Q: The target is a Verruc_Plancto-restricted protein from unclassified Verrucomicrobiota, possibly a single domain of it.

Target sequence: MQKIGFAEALDSIIAADPRYQRDGYVFLRDALDFTTKQQKKVKGVSVRHVTGPELLEGVRQYAIKEFGPMVMTVFDSWGIHSCEDIGNIVFNLIGAGVFGKTEQDSIEDFKNVYDFQEAFVKPFAPERRATAKSRAQSPAPKPAGSSAK

Starting minibinder sequence: MDYIILGETDFNYEGKSYYAAMILDPKIKSPALKFILEDENGKEKLWPSRSSFSDFMEQVKKLQ

Computed backbone of the complex, before any changes:
Amino acid sequence: MQKIGFAEALDSIIAADPRYQRDGYVFLRDALDFTTKQQKKVKGVSVRHVTGPELLEGVRQYAIKEFGPMVMTVFDSWGIHSCEDIGNIVFNLIGAGVFGKTEQDSIEDFKNVYDFQEAFVKPFAPERRATAKSRAQSPAPKPAGSSAK
Amino acid sequence: MDYIILGETDFNYEGKSYYAAMILDPKIKSPALKFILEDENGKEKLWPSRSSFSDFMEQVKKLQ
Repeated sequence: MQKIGFAEALDSIIAADPRYQRDGYVFLRDALDFTTKQQKKVKGVSVRHVTGPELLEGVRQYAIKEFGPMVMTVFDSWGIHSCEDIGNIVFNLIGAGVFGKTEQDSIEDFKNVYDFQEAFVKPFAPERRATAKSRAQSPAPKPAGSSAK
Repeated sequence: MDYIILGETDFNYEGKSYYAAMILDPKIKSPALKFILEDENGKEKLWPSRSSFSDFMEQVKKLQ
């Protein structure tokens, strides 16, 4: 149970930090719920605390489940461009008392974990287009520069 | 007035090619996120607003 209502917490968060849309915060709450449930399925026990890397993996899976090939379009509309942005949202939610914190929680856990192109674009790349994209990355049919490598 | 495309992509899912777009209905001041999907035969399907991508694609697969 929240100490204040979730909507009220978001009002305060966004007033102080306008980088991210409300739906991005709603998404992170739901992603944590998803992560907790997924870890229960795998481990067979309820998870009390989720680490930053564990939550980021849950975000990766949940975002694909919810939005598939459109994840980056949706995230961009919310102001989320990297794992670090997810970390900023998480710490805003911690600061408002919405998420619990442990002494091991650090914003550094959200840096350089995975690249959004790799996580959200590559899984849906057409198999033929991935091959053609590789050939198109040899920039001209006659690439004198050959610097694409 | 038709809707505005906010983003669109061609994609592969389990060996088949699809098109998807995120759209905005310009009549709504607080627009709801909507998606359309076009299957490999060009048949358009409206992605239900309360359905996840995963659930929707499961229904699409059952039609095959």

A: All structures and outcomes here are computed by a prediction model, and none has been measured in an experiment.

Q: What does Leu6→Phe/Thr9→Pro/Phe11→Arg do in the binder's first strand? Leu6 grazes the target's Thr73, Thr9 rests on its Pro69, and Phe11 lies against its Pro69 and Phe124.

A: Predicted affinity decreases sharply, and the mutant has no reliable docked position. Proline lacks the backbone NH that strand pairing uses, and arginine brings charge to a nonpolar patch. Either could be responsible, as could the bulkier residue at position 6.

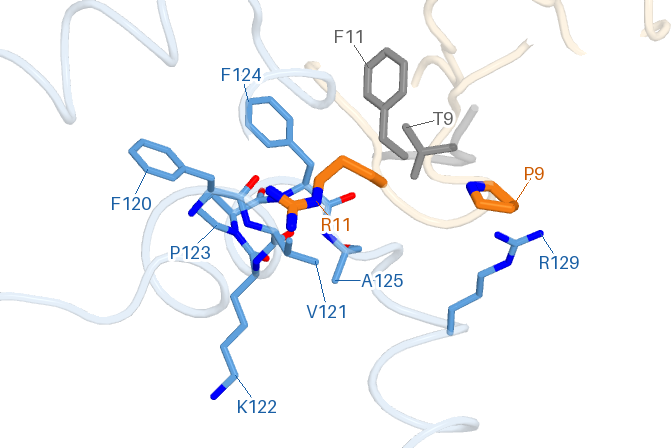
Phe11→Arg and Thr9→Pro are overlaid on the parent's pose near target Pro123, Phe124 and Ala125, with old side chains gray, new ones orange and target residues blue. Throughout, dashed lines are the polar contacts of just the one model drawn; a bond that most other predictions lack is treated as absent in the text.

Q: What about Asp10→Asn/Ala20→Tyr/Trp47→Phe? Asp10 skims target Phe124, Pro126 and Arg129. Ala20 contacts target Met70, and Trp47 covers both Met70 and Phe67.

A: This mutant is predicted to destabilize the complex, and its placement is uncertain. Tyrosine may crowd the space beside Met70 while phenylalanine covers less of it than tryptophan, though the effects cannot be separated.

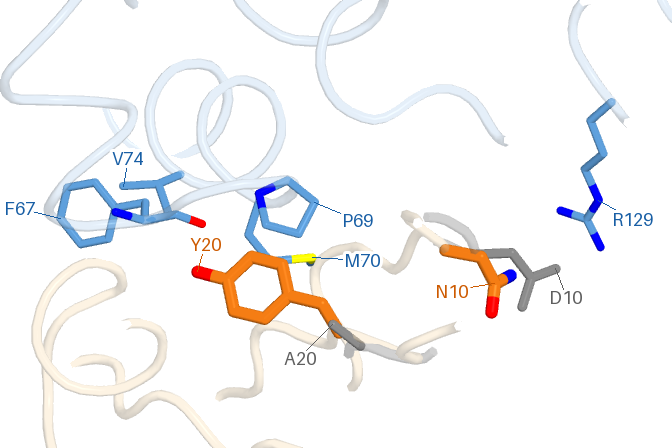
Asp10→Asn and Ala20→Tyr are laid onto the parent's pose, with target Phe67, Met70 and Arg129.

Q: And Thr9→Val/Pro31→Lys/Ser54→Thr? Thr9 sits on target Pro69, and Pro31, in a loop, has no lasting contact. Ser54, in the binder's helix, makes a backbone hydrogen bond with target Lys65.

A: Predicted affinity increases, and this mutant becomes the parent sequence. Val9 stays on Pro69, Lys31 just reaches target Asp23, and Thr54 keeps the hydrogen bond while also packing against Lys65. Valine swaps a hydroxyl for a methyl, which plausibly suits proline's nonpolar ring, and threonine adds a methyl that could meet lysine's hydrocarbon stem. No single substitution can be credited.

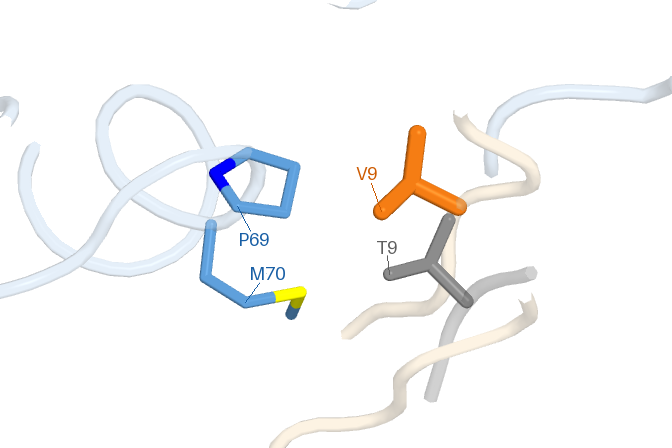
Thr9→Val is shown beside target Pro69 and Met70.

Q: How does Tyr13→Leu/Phe35→Leu/Phe53→Trp fare? Tyr13 leans on target Phe124, and Phe35 on target Phe67, Met70 and Val74. Phe53 nestles against target Phe67, Gly68, Pro69 and Phe124, its backbone hydrogen-bonded to Lys65 and Glu66.

A: Predicted affinity is much lower, with no dependable binding arrangement. The leucines give up aromatic surface, and tryptophan may be too large for the niche Phe53 occupies.

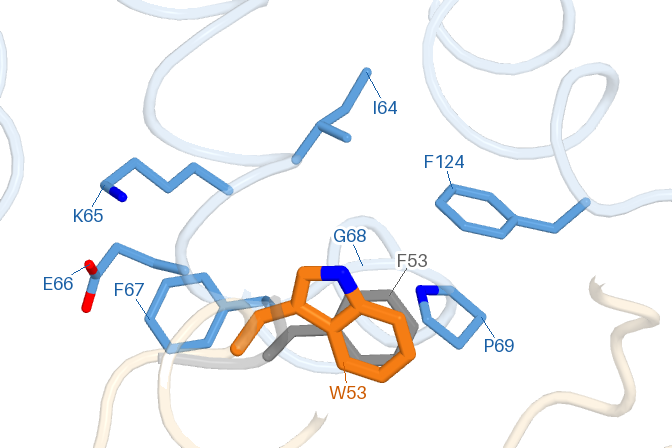
Phe53→Trp is overlaid on the parent's pose among target Phe67, Gly68, Pro69 and Phe124.

Q: What happens with Ala20→Asp/Glu38→Gln? Ala20, on the second strand, touches target Met70, and Glu38, on the third, forms a salt bridge with target Arg135.

A: The pair is expected to hurt. Asp20 still meets Met70, but Gln38 has no stable contact, the binder shifts, and its Trp47 leaves Met70. A carboxylate against methionine and the lost salt bridge are both plausible costs.

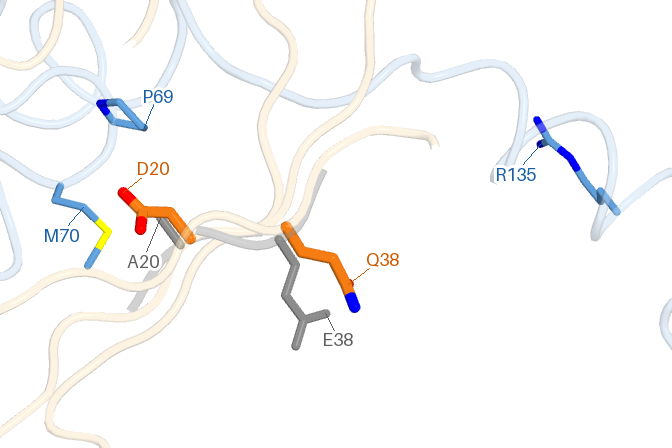
Ala20→Asp and Glu38→Gln appear with target Pro69, Met70 and Arg135.

Q: Take Gly7→Ala/Met22→Leu/Thr54→Leu. Gly7 brushes target Met70 and Thr73, Met22 lies on target Thr73 and Val74, and Thr54 both packs and hydrogen-bonds with target Lys65.

A: Predicted affinity decreases. Ala7 and Leu54 keep their predecessors' contacts, but Leu22 only grazes Met70 and Thr73. The binder moves, separating its Ala20 from Met70, Phe35 from Val74 and Trp47 from Phe67. Branched leucine may lack methionine's reach, or the added methyl at position 7 may nudge the sheet away.

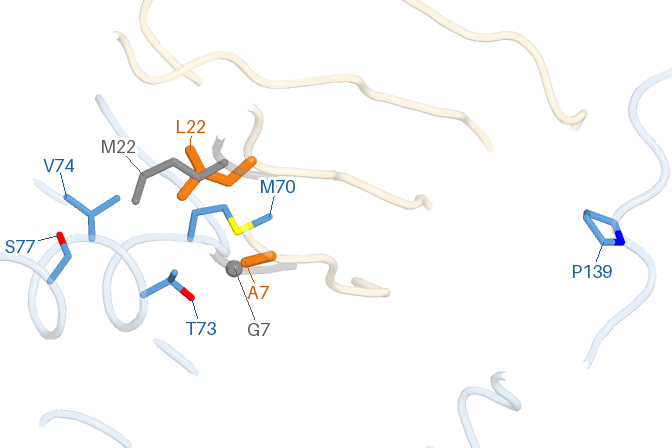
Met22→Leu and Gly7→Ala are drawn with target Met70, Thr73 and Val74.

Q: What of Leu6→Ala/Leu33→Ile? Leu6 has only a glancing contact with target Thr73, while Leu33, in a loop, packs against target Phe67 and Val74.

A: The mutant is predicted to destabilize the complex. Ala6 still grazes Thr73, but Ile33 contacts target Trp78 in place of Phe67 and Val74. Isoleucine branches closer to the backbone, so shape may matter here as well as hydrophobicity. Shrinking Leu6 could also loosen the binder's own fold.

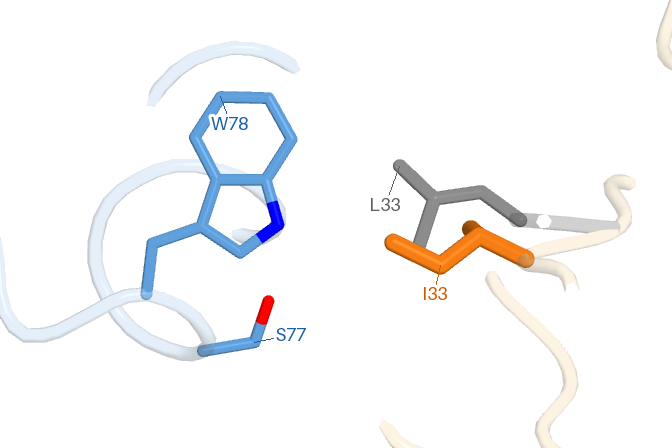
Leu33→Ile is shown near target Ser77 and Trp78, with the parent laid onto the mutant's pose.

Q: And Glu8→Asp/Phe11→Tyr/Asn12→Ser? Glu8 lightly touches target Met70, Thr73, Ser138 and Pro139. Phe11 sits on target Pro69 and Phe124, and Asn12 shares a backbone hydrogen bond with that Phe124.

A: Predicted affinity is lower. Tyr11 and Ser12 preserve those interactions, but the shorter Asp8 loses touch with the target, the pose changes, and binder Trp47 comes off Met70. Tyrosine's hydroxyl may fit poorly in this nonpolar spot, though the other substitutions could contribute.

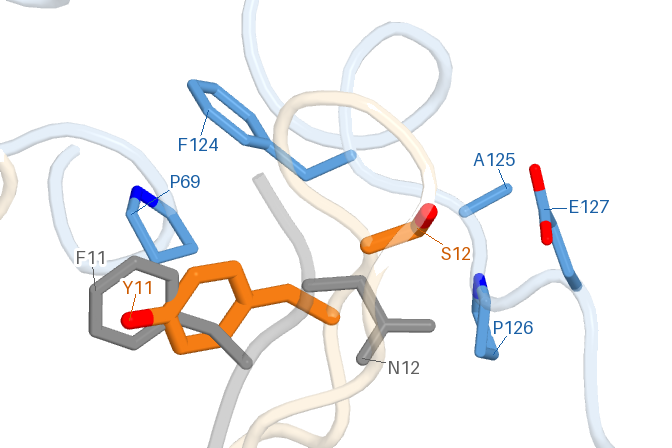
Asn12→Ser and Phe11→Tyr are shown with target Pro69, Phe124 and Pro126.

Q: What does Val9→Thr/Phe53→Val do? Val9 contacts target Pro69, and Phe53 fills the space by target Phe67, Gly68, Pro69 and Phe124.

A: It is expected to hurt badly, and no trustworthy pose emerges. The starting binder docks with threonine at position 9, so suspicion falls mainly on Val53. Valine is probably too short to replace the ring, and it is less comfortable in a helix.

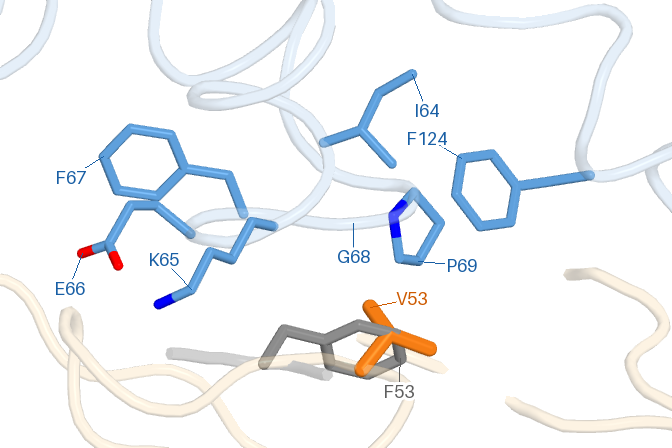
Phe53→Val is drawn with target Phe67, Gly68, Pro69 and Phe124.

Q: How about Leu33→Val/Phe53→Glu? Both old residues touch target Phe67. Leu33 also meets target Val74, and Phe53 reaches Pro69 and Phe124 while bonding to the backbone of Lys65 and Glu66.

A: Predicted affinity decreases. Neither new residue holds a contact, and the binder repositions, its Trp47 leaving Phe67 and Met70 and its Ser52 leaving Glu66. Binder Asp55 gains a salt bridge with target Lys65 but also approaches the like-charged Glu66. That pairing apparently cannot make up for the lost hydrophobic packing and backbone bonds.

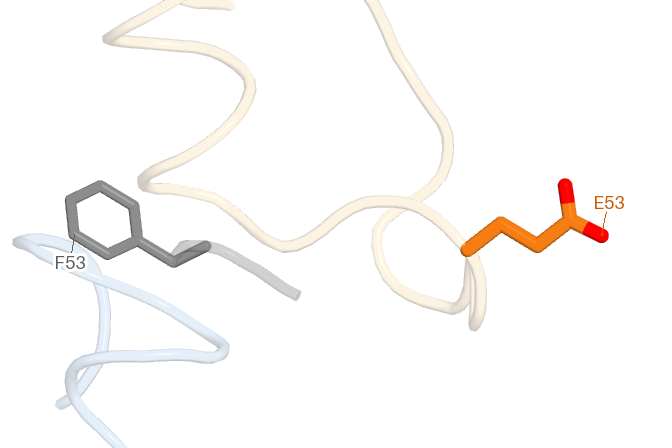
Phe53→Glu is shown with the parent laid onto the mutant's pose and no target residue close enough to draw.

Q: What comes of Gly7→Ala/Tyr19→Phe/Lys31→Glu? Gly7 skims target Met70 and Thr73, Tyr19 rests against target Arg135, and Lys31 just reaches target Asp23.

A: This combination is predicted to destabilize the complex. Phe19 stays on Arg135, while Glu31 makes no lasting contact, perhaps repelled by Asp23. Ala7 now presses on Thr73, but binder Ala20 loses Met70 and Met22 loses Val74. Both mutants with Ala7 part Ala20 from Met70, suggesting that glycine lets the sheet lie closer.

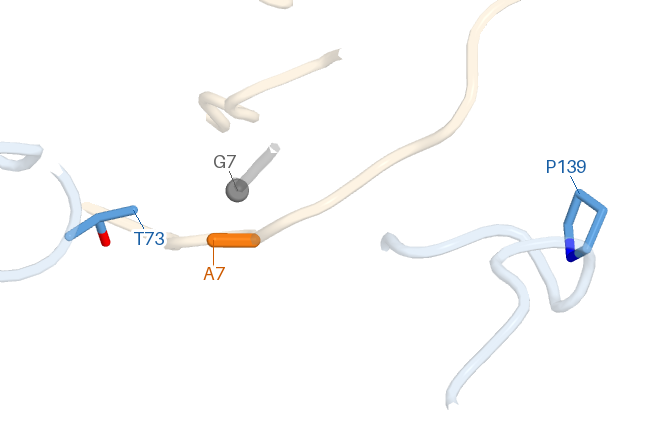
Gly7→Ala appears beside target Thr73 and Pro139.

Q: Consider Asp10→Met/Ser52→Lys/Thr54→Asp. Asp10 brushes target Phe124, Pro126 and Arg135. Ser52, just before the binder's helix, contacts target Glu66, and Thr54 holds target Lys65.

A: Predicted affinity is far lower, and the binder has no reliable placement. Lys52 and Asp54 look like charge partners for Glu66 and Lys65, but the parent's hydrogen bonds here join backbones. Longer or charged side chains may disturb that close approach, and Met10 may add to the cost.

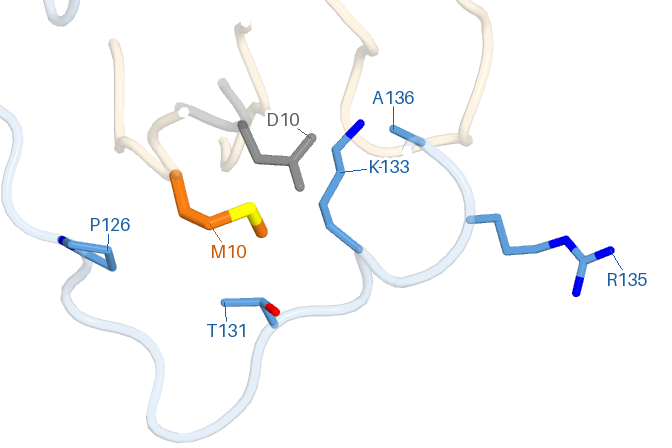
Asp10→Met is drawn with target Pro126, Lys133 and Arg135.

Q: What about Asp25→Leu/Pro48→Asn? Asp25 is in a loop and Pro48 in the fourth strand, and neither has a persistent target contact.

A: Predicted affinity increases greatly, and this mutant becomes the parent sequence. Neither new residue engages the target, and binder Trp47 even loses its contact with target Phe67, so the contacts do not explain the gain. Replacing proline restores a backbone NH and might steady the binder's sheet, but that is conjecture, and Leu25 could matter as much.

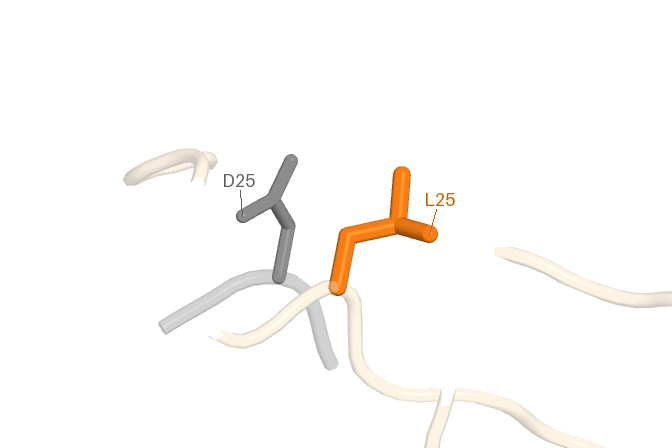
Asp25→Leu is shown with no target residue near enough to draw.

Q: And Phe11→Tyr/Asn12→His? Phe11 packs on target Pro69 and Phe124. Asn12 hydrogen-bonds to the backbone of Phe124 and, in this parent, also touches target Pro126.

A: The pair is expected to hurt considerably. Both new residues keep those contacts and binder Val9 gains target Met70, yet the pose shifts. The contacts alone do not account for so large a loss. Both mutants with Tyr11 move the binder, which hints at the hydroxyl, but both also replace Asn12.

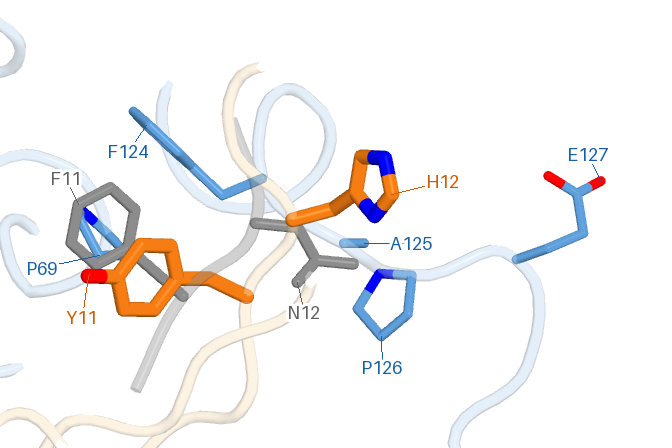
Asn12→His and Phe11→Tyr appear with target Pro69, Phe124 and Pro126.

Q: What does Asp10→Glu/Phe11→Leu do? Asp10 grazes target Phe124 and Pro126, and Phe11 spans target Pro69 and Phe124.

A: It is predicted to destabilize the complex severely, leaving no credible pose. Glutamate retains the charge at a marginal contact, so leucine is the likelier cause. It is hydrophobic but offers no flat ring to lay against proline and phenylalanine.

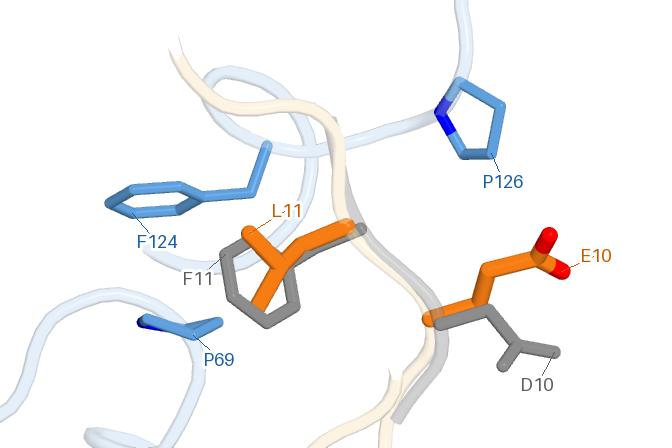
Asp10→Glu and Phe11→Leu are overlaid on the parent's pose by target Pro69, Phe124 and Pro126.

Q: How does Tyr13→Glu/Phe53→Met fare? Both old rings touch target Phe124, and Phe53 also lies along target Phe67, Gly68 and Pro69.

A: Predicted affinity decreases steeply, and the docking becomes uncertain. Glutamate puts charge beside Phe124, and flexible methionine probably cannot reproduce the fit of a rigid ring.

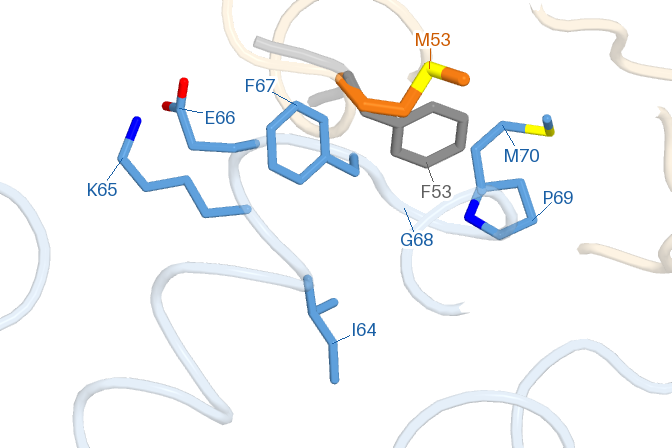
Phe53→Met is laid onto the parent's pose among target Phe67, Gly68 and Pro69.

Q: And Val9→Leu/Phe11→Leu? Both old residues rest on target Pro69, with Phe11 also meeting target Phe124.

A: Predicted affinity is much lower, with no well-defined pose. Both mutants carrying Leu11 behave this way, strengthening the inference that the ring matters. Leu9 may also crowd Pro69.

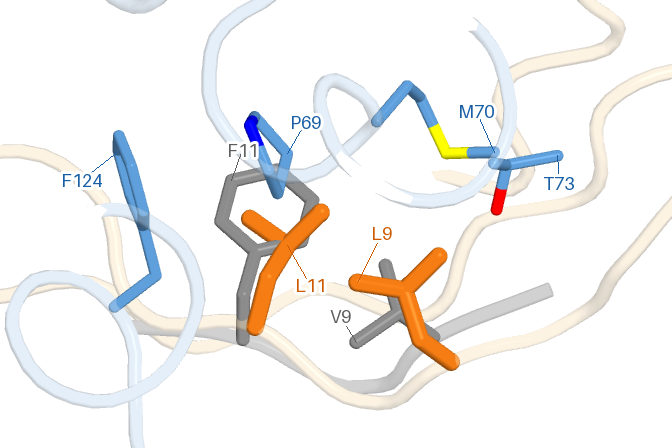
Phe11→Leu and Val9→Leu are overlaid on the parent's pose with target Pro69, Met70 and Phe124.

Q: Which sequence is best overall?

A: The one combining Thr9→Val/Pro31→Lys/Ser54→Thr with Asp25→Leu/Pro48→Asn. Its predicted affinity is far higher than the starting binder's, and its interface is modelled with confidence.

Final sequence: MDYIILGEVDFNYEGKSYYAAMILLPKIKSKALKFILEDENGKEKLWNSRSSFTDFMEQVKKLQ

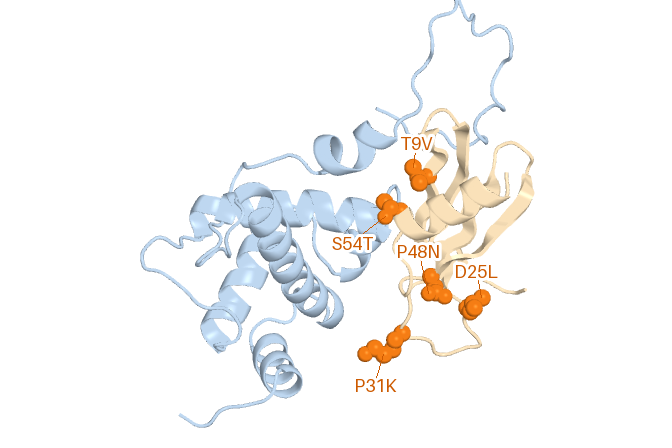
The whole final complex has the target in pale blue, the binder in pale orange and the side chains that differ from the start as orange spheres.

Q: What does this target want from a binder?

A: The predictions favor aromatic rings around the target's Pro69 and Phe124: phenylalanine at binder positions 11 and 53, supported by Tyr13, with compact Val9 on Pro69. Across the target's Phe67, Met70, Thr73 and Val74, they favor closely fitted nonpolar side chains, namely the binder's small Ala20, flexible Met22, Leu33 and Phe35, with Gly7 leaving room. Backbone hydrogen bonds secure the edges, from binder Asn12 to target Phe124 and from binder Phe53 and Thr54 to target Lys65 and Glu66, where small, neutral residues at binder positions 52 and 54 appear suitable. Leu25 and Asn48, away from the interface, are worth keeping together.

The predictions argue against charge on the hydrophobic patch, proline in the contacting strand, and even conservative replacements of Phe11, Leu33 or Phe53. Because every substitution comes with others, these preferences for individual positions remain inferences.